# Fitting a minibinder to FlhD

How does a small protein grip a few leucines surrounded by charged and polar side chains? Covering the leucines also takes water away from their neighbors, which then need new partners. That is the problem at this site on FlhD, a flagellar transcriptional regulator from Nitrosomonas eutropha.

Target sequence: MGTNQILDEIREVNLSYLLLAQQMLREDRVAAMYRLGIDEDIADILIKLTNSQLLKMAGSNMLLCRFRFDDSLIAEILTSHKQDRALTQSHAAILMAGQPAEKIS

Starting 94-residue minibinder: SAEARYQAGLHGKIAVRLLKNFARDVAEEPEAKEATLEFVAFIERLLRGETTDIEELKRKYEYFARKARRHLKEEDMELFRELTEAIASNLRRA

The predicted pose of the binder on its target:
């Protein structure tokens, strides 16, 4: 995949992310702020963006979304592994295979 | 050319996503919603390779524009016009 195609893919992911964020904020602002990890100021900005502004932001050549891993997520997966070997083994394989590029593309 | 087909697809995907977003914004406006979804459906047929009818693309855009204009800011109306022209231009080159 060439550099221009990668930048196009980043824009597509960013646009989808921004549109989902707007939809979430319209449906339940407090839940959306929690799920997105944003404060009131950012929420106010996102919900007011026009389609033209969304497309412009999406084209920043940087992914706007970030992984939100923490120790409690990893600990929960390891605990589930001990309690359900078959299912936990499948979950671990999915997590190891689910690097940012795979999950986003 | 392969580049022209790629670019038509790229602009078409952007248009579909933004038009679907607009359709949600006008869910309570049946005529605007219907025209928007008809335009989306036609662009999706273009993306699947089921048609390359540029004149029908333009007709679907004009119908959408007429029904949606009062519900769109001018910059978004201009955006959809530009996306439509980019799709058409690249289809002619493909």
């Amino acid at each position: 995949m060439g550099t221009n195609q990668i930048l196009d893919e980043i824009r597509e992911v960013n646009l989808s992310y921004l549109l989902l964020a707007q939809q979430m904020l319209r449906e339940d602002r407090v839940a959306a702020m929690y799920r997105l990890g944003i404060d009131e100021d950012i929420a106010d900005i996102l919900i007011k963006l026009t389609n033209s502004q969304l497309l412009k932001m999406a084209g920043s050549n940087m992914l706007l979304c970030r992984f939100r891993f923490d120790d409690s997520l990893i600990a929960e997966i390891l605990t589930s592994h001990k309690q359900d070997r078959a299912l936990t083994q499948s979950h671990a394989a999915i997590l190891m295979a689910g690097q940012p590029a795979e999950k986003i593309s | 050319s392969a580049e022209a087909r790629y670019q038509a697809g790229l602009h078409g995907k952007i248009a579909v996503r933004l038009l679907k977003n607009f359709a949600r914004d006008v869910a309570e406006e049946p005529e605007a919603k219907e025209a928007t979804l008809e335009f989306v459906a036609f662009i999706e047929r273009l993306l699947r390779g089921e048609t390359t009818d540029i004149e029908e693309l333009k007709r679907k855009y004009e119908y959408f524009a007429r029904k949606a204009r009062r519900h769109l800011k001018e910059e978004d109306m201009e955006l959809f016009r530009e996306l439509t022209e980019a799709i058409a231009s690249n289809l002619r080159r493909a």

Every structure here is a computer model, and every effect on binding is predicted from those models, not measured. Each mutant is compared with its parent, the best binder so far.

## Helix 2 and the loop

Q: What does lysine do in place of Arg45, a binder residue on helix 2 with no lasting target contact?

A: The mutation is predicted to be neutral, and the parent stays. Lysine keeps the charge and likewise finds no partner.

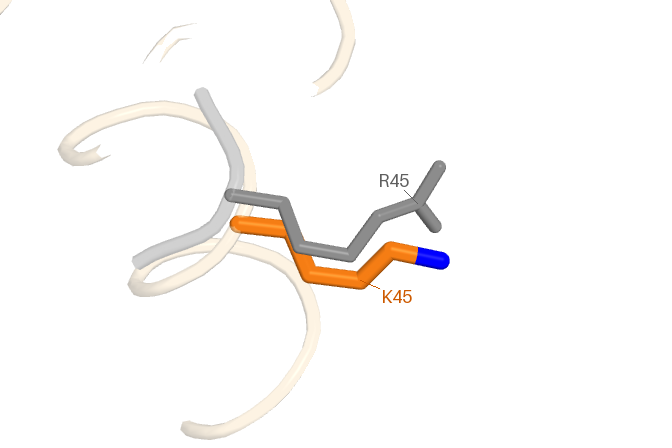
Lysine in place of Arg45, with the old side chain gray and the new one orange; target residues, blue in close-ups, are too distant to appear. Only one of the repeated predictions is pictured each time, with dashes for its possible hydrogen bonds; some don't hold up in repeat predictions, and the text doesn't count them.

Q: The binder's Lys73, in a loop, rests against target Thr50, while Glu75, on helix 4, hydrogen-bonds to target Thr50 and Ser52. What about threonine in place of Lys73 and tyrosine in place of Glu75?

A: Predicted affinity decreases sharply, and the pair is dropped. The model settles on no reliable pose, and neither mutation can be blamed alone.

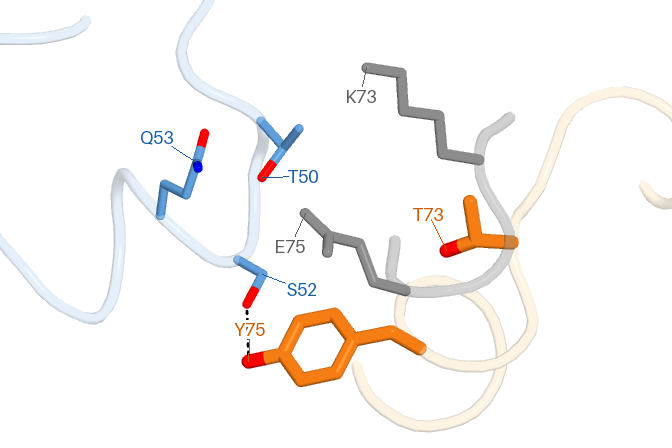
Threonine in place of Lys73 and tyrosine in place of Glu75, with target Thr50, Ser52 and Gln53.

Q: The binder's Leu10, on helix 1, lies against target Asp8. What follows from tyrosine in place of Leu10, plus proline in place of Lys73 beside target Thr50?

A: The modelled interaction gets stronger, and this mutant becomes the parent. Tyr10 spans target Asp8 and Glu12, while Pro73 still meets Thr50. A broader side chain or a stiffer loop could explain the gain.

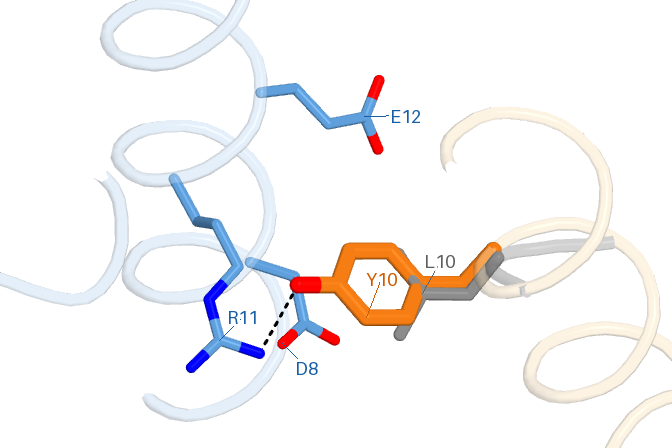
Tyrosine in place of Leu10, with target Asp8, Arg11 and Glu12.

## Helices 4 and 2

Q: How does asparagine fare in place of Glu75, which bonds to target Thr50 and Ser52?

A: The predicted effect is negative, so Glu75 stays. Asparagine keeps the backbone hydrogen bond to Ser52 but loses Thr50, probably because it is too short.

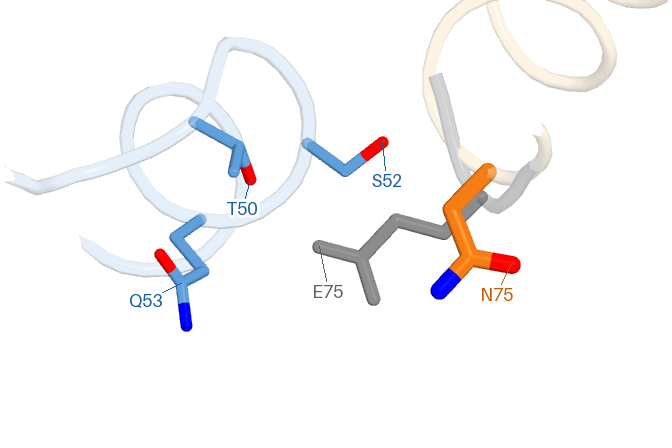
Asparagine in place of Glu75, with target Thr50, Ser52 and Gln53.

Q: What about aspartate in place of Ala41, which sits on the binder's helix 2, clear of the target?

A: It is predicted to be tolerated but is not kept. A few contacts shift elsewhere, and the new charge seems too remote to matter.

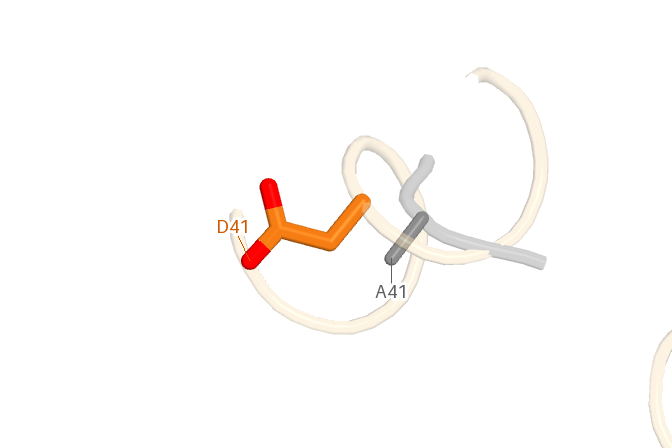
Aspartate in place of Ala41, with no target residue near enough to draw.

## Along helix 1

Q: The binder's Tyr6 leans on target Gln5 and Asp8 and hydrogen-bonds to the latter. What happens with asparagine in place of Tyr6?

A: The modelled interaction gets weaker, and the parent stands. Asn6 holds no stable contact, suggesting that this position needs tyrosine's reach and surface.

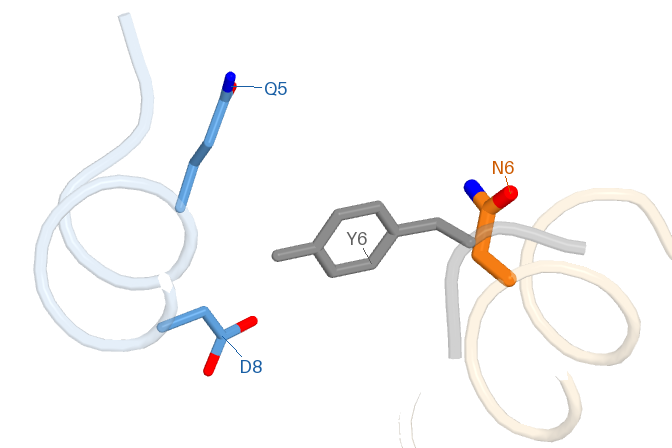
Asparagine in place of Tyr6, with target Gln5 and Asp8.

Q: The binder's Gln7 grazes target Asp8, and its Arg24 rests on target Gln23. What about lysine in place of Gln7 and alanine in place of Arg24?

A: The pair is predicted to be deleterious and is discarded. Lys7 finds no partner, Ala24 only brushes target Arg26, and the binder's Asp25 loses its salt bridge to that arginine. Lost packing on Gln23 may contribute, though neither mutation is tested alone.

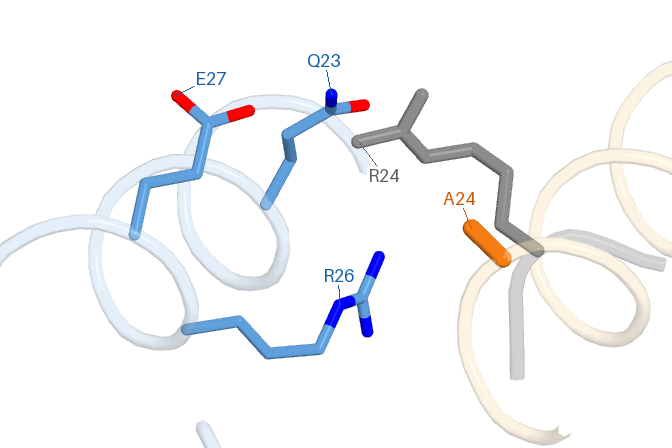
Alanine in place of Arg24, with target Gln23, Arg26 and Glu27.

Q: What does asparagine do in place of Leu18, which nestles against target Leu15 and Asn51?

A: It is predicted to be severely damaging, so Leu18 remains. No dependable pose emerges. A polar amide is probably a poor match for the target's leucine patch.

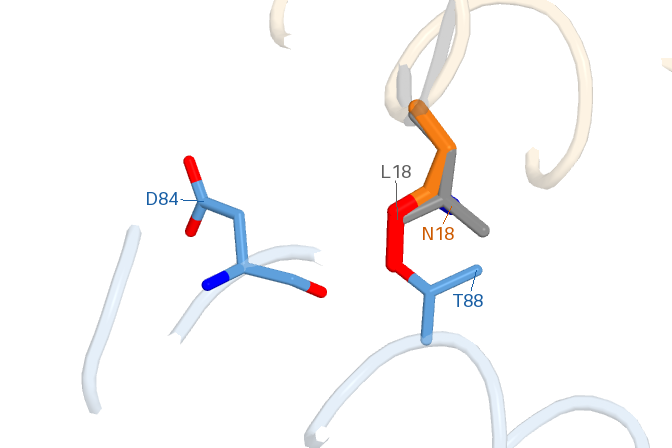
Asparagine in place of Leu18, with the old binder overlaid on the new pose and target Asp84 and Thr88 drawn.

Q: What about glutamate in place of Gln7, at the edge of target Asp8, with leucine in place of Lys20, which has no regular partner?

A: Predicted affinity is about the same, and the parent is retained. Glu7 brings a like charge near Asp8, and Leu20 stays free of the target. Both positions appear peripheral.

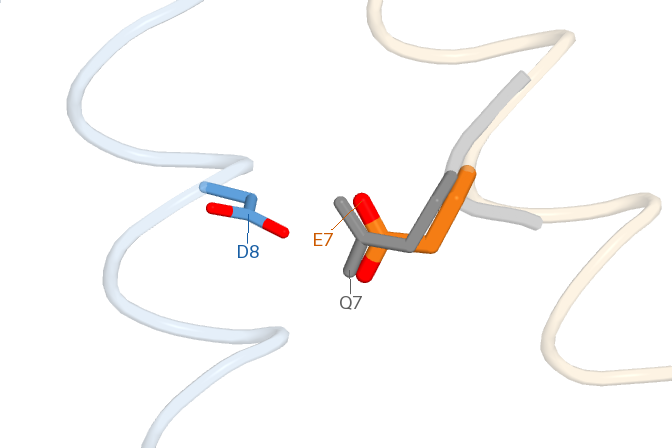
Glutamate in place of Gln7, with target Asp8.

## Polar contacts on helices 4 and 1

Q: The binder's Glu75 bonds to target Thr50 and Ser52, and its Asp76 to the backbone and side chains of target Asn51 and Ser52. What comes of phenylalanine in place of Glu75 and glutamine in place of Asp76?

A: The predicted effect is strongly negative, and neither is kept. The pose becomes uncertain. Carboxylates suit the exposed backbone NH groups at the start of a target helix, so removing both plausibly undoes an anchor.

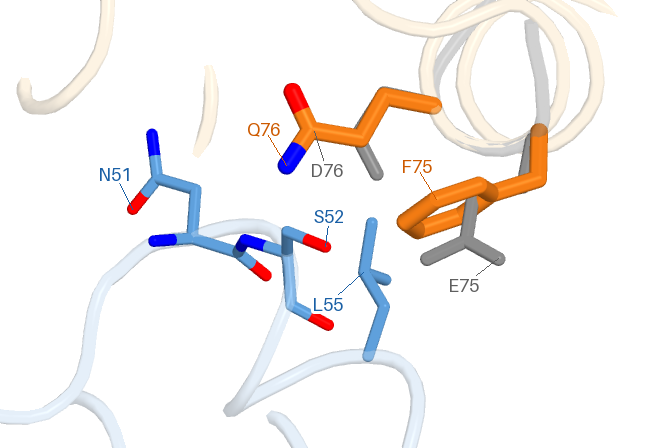
Phenylalanine in place of Glu75 and glutamine in place of Asp76, with the old binder overlaid on the new pose beside target Asn51, Ser52 and Leu55.

Q: The binder's Arg17 hydrogen-bonds to the target's Ser16 and Glu12 backbone, and its Asp25 pairs with target Arg26. What about lysine in place of Arg17 and glutamine in place of Asp25?

A: Predicted affinity increases greatly, making this the new parent. Lys17 keeps the Ser16 bond and lies against target Leu15, while Gln25 rests on Arg26 without a salt bridge. Better packing may outweigh the lost charge pair, but the credit belongs to the mutations jointly.

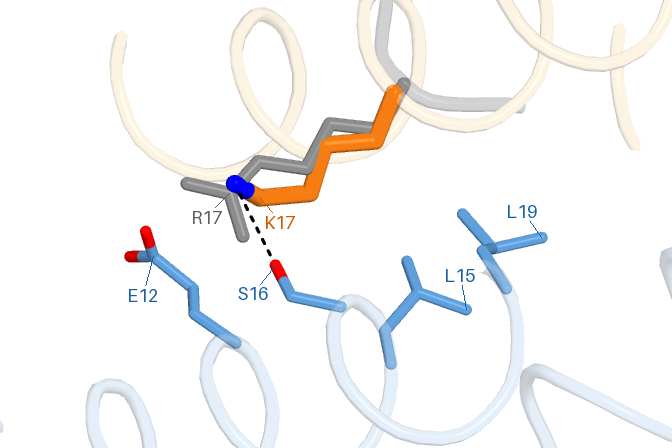
Lysine in place of Arg17, with target Glu12, Leu15, Ser16 and Leu19.

Q: The binder's Tyr10 covers target Asp8 and Glu12, and its Glu75 holds target Thr50 and Ser52. What happens with asparagine in place of Tyr10 and tryptophan in place of Glu75?

A: The modelled interaction gets much weaker, and the parent stays. Asn10 bonds to Asp8 but leaves Glu12, and Trp75 keeps only the backbone bond to Ser52. Losing Thr50 again is a plausible cause, though not an isolated one.

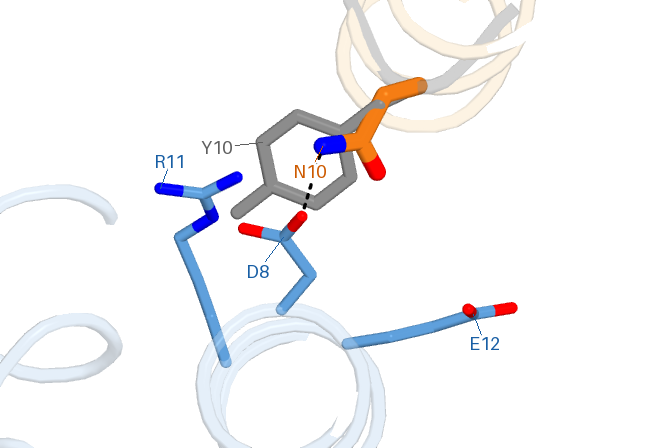
Asparagine in place of Tyr10, with target Asp8, Arg11 and Glu12.

Q: What about glutamine in place of Glu75, the partner of target Thr50 and Ser52, with serine in place of Phe80, which skims target Asn51?

A: Together they are predicted to be neutral and are not carried forward. Ser80 makes no lasting contact, while Gln75 preserves the Thr50 and Ser52 bonds. Length and hydrogen bonding therefore seem more important than charge at position 75.

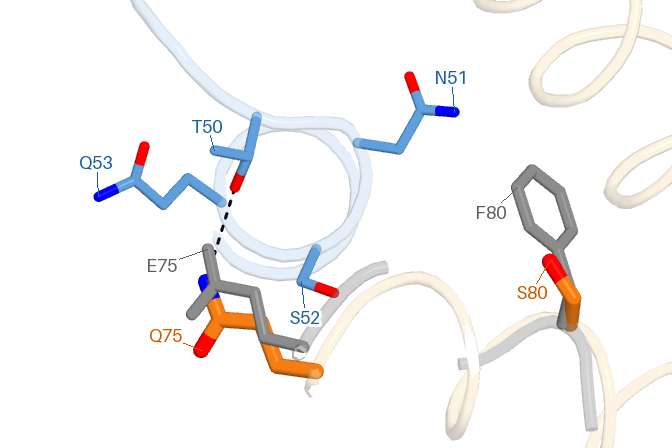
Glutamine in place of Glu75 and serine in place of Phe80, with target Thr50, Asn51, Ser52 and Gln53.

## The face and flanks of helix 1

Q: How does isoleucine do in place of Leu18, now touching target Leu15, Leu19 and Asn51?

A: The swap is predicted to be tolerated, leaving the parent unchanged. Ile18 still meets Leu15 and Asn51. Given the asparagine result, hydrophobic character seems to matter more than exact shape.

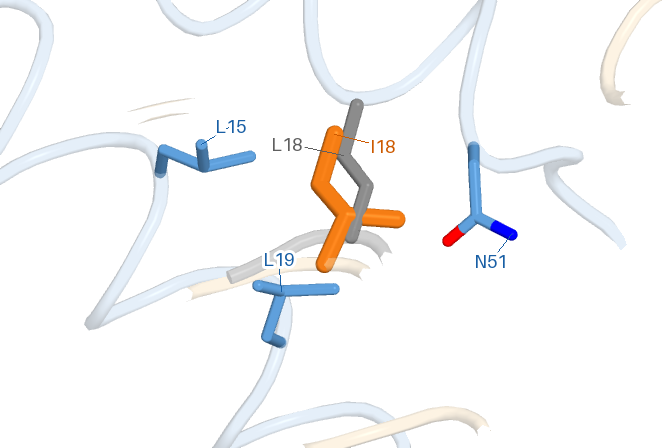
Isoleucine in place of Leu18, with target Leu15, Leu19 and Asn51.

Q: What about aspartate in place of Tyr10, whose ring lies over target Asp8 and Glu12?

A: Predicted affinity hardly moves, and Tyr10 stays. Asp10 sits near the like charge of Asp8 but forms a salt bridge with target Arg11, which may compensate.

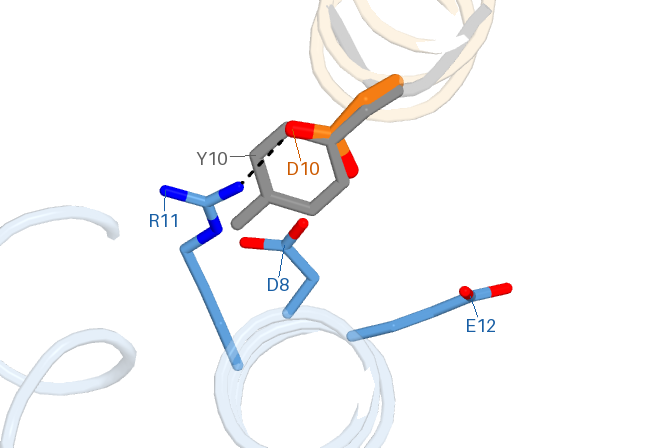
Aspartate in place of Tyr10, with target Asp8, Arg11 and Glu12.

Q: The binder's Phe22 has no persistent target contact. What does valine do in place of Phe22?

A: It is predicted to be beneficial, and the mutant becomes the parent. Val22 only grazes target Asn51, but binder Leu18 now reaches target Leu55, and binder Asn21 bonds to target Gln22 and Asn51. The smaller side chain may help indirectly by letting its neighbors settle.

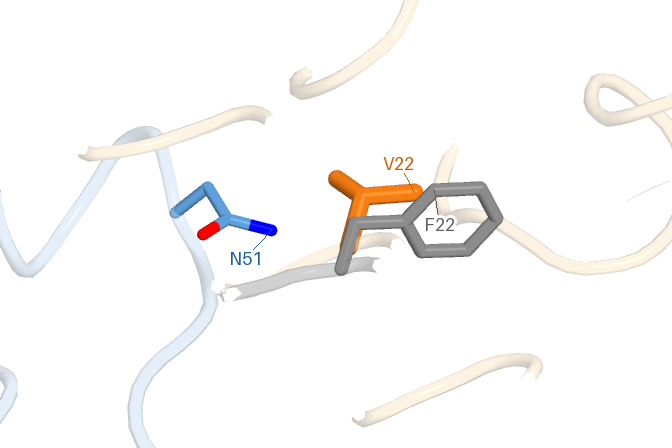
Valine in place of Phe22, with target Asn51.

Q: What about arginine in place of Lys13, which lies along target Glu12 in a salt bridge?

A: The predicted effect is negligible, so Lys13 is retained. Arginine makes the same bridge, suggesting that either positive side chain serves.

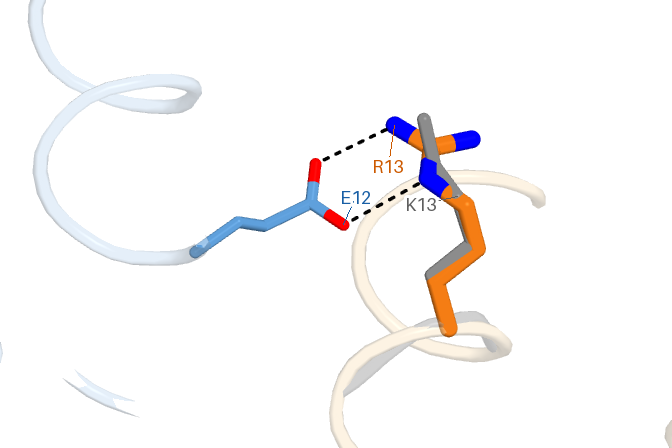
Arginine in place of Lys13, with target Glu12.

## The whole interface

The best design has tyrosine in place of Leu10, lysine in place of Arg17, valine in place of Phe22, glutamine in place of Asp25 and proline in place of Lys73. Its interface is confidently modelled, and its predicted binding is far better than the starting binder's.

Final sequence: SAEARYQAGYHGKIAVKLLKNVARQVAEEPEAKEATLEFVAFIERLLRGETTDIEELKRKYEYFARKARRHLPEEDMELFRELTEAIASNLRRA

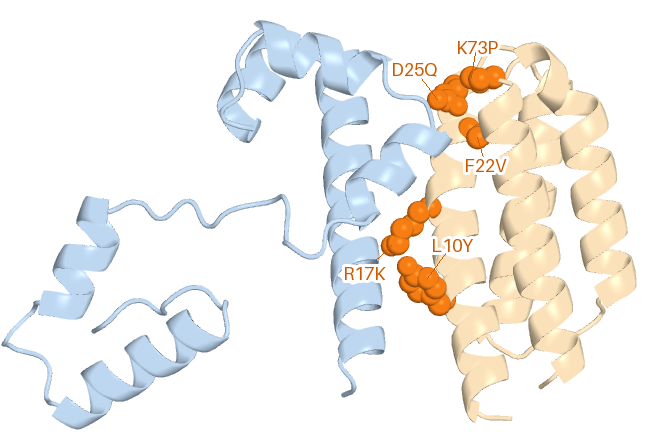
The final complex, with the target pale blue, the binder pale orange and side chains that differ from the start as orange spheres.

The predictions favor a hydrophobic center, with binder Ile14, Leu18 and Leu79 covering target Leu15 and Leu55. Position 18 accepts leucine or isoleucine. Nearby, they favor hydrogen bonds to target Thr50, Asn51 and Ser52, supplied by binder Asp76 and a glutamate or glutamine at 75.

Along helix 1, the favored binder sets Tyr6 against target Asp8, a positive residue at 13 against target Glu12, and Asn21 between target Gln22 and Asn51. Valine is preferred to phenylalanine at 22, and position 10 takes tyrosine or aspartate. Lys17 with Gln25, and Tyr10 with Pro73, are supported as pairs.

The predictions argue against a polar residue at 18, a short one at 6 or 75 and, on the evidence of double mutants only, an aromatic at 75 or the loss of binder Asp76 or Arg24.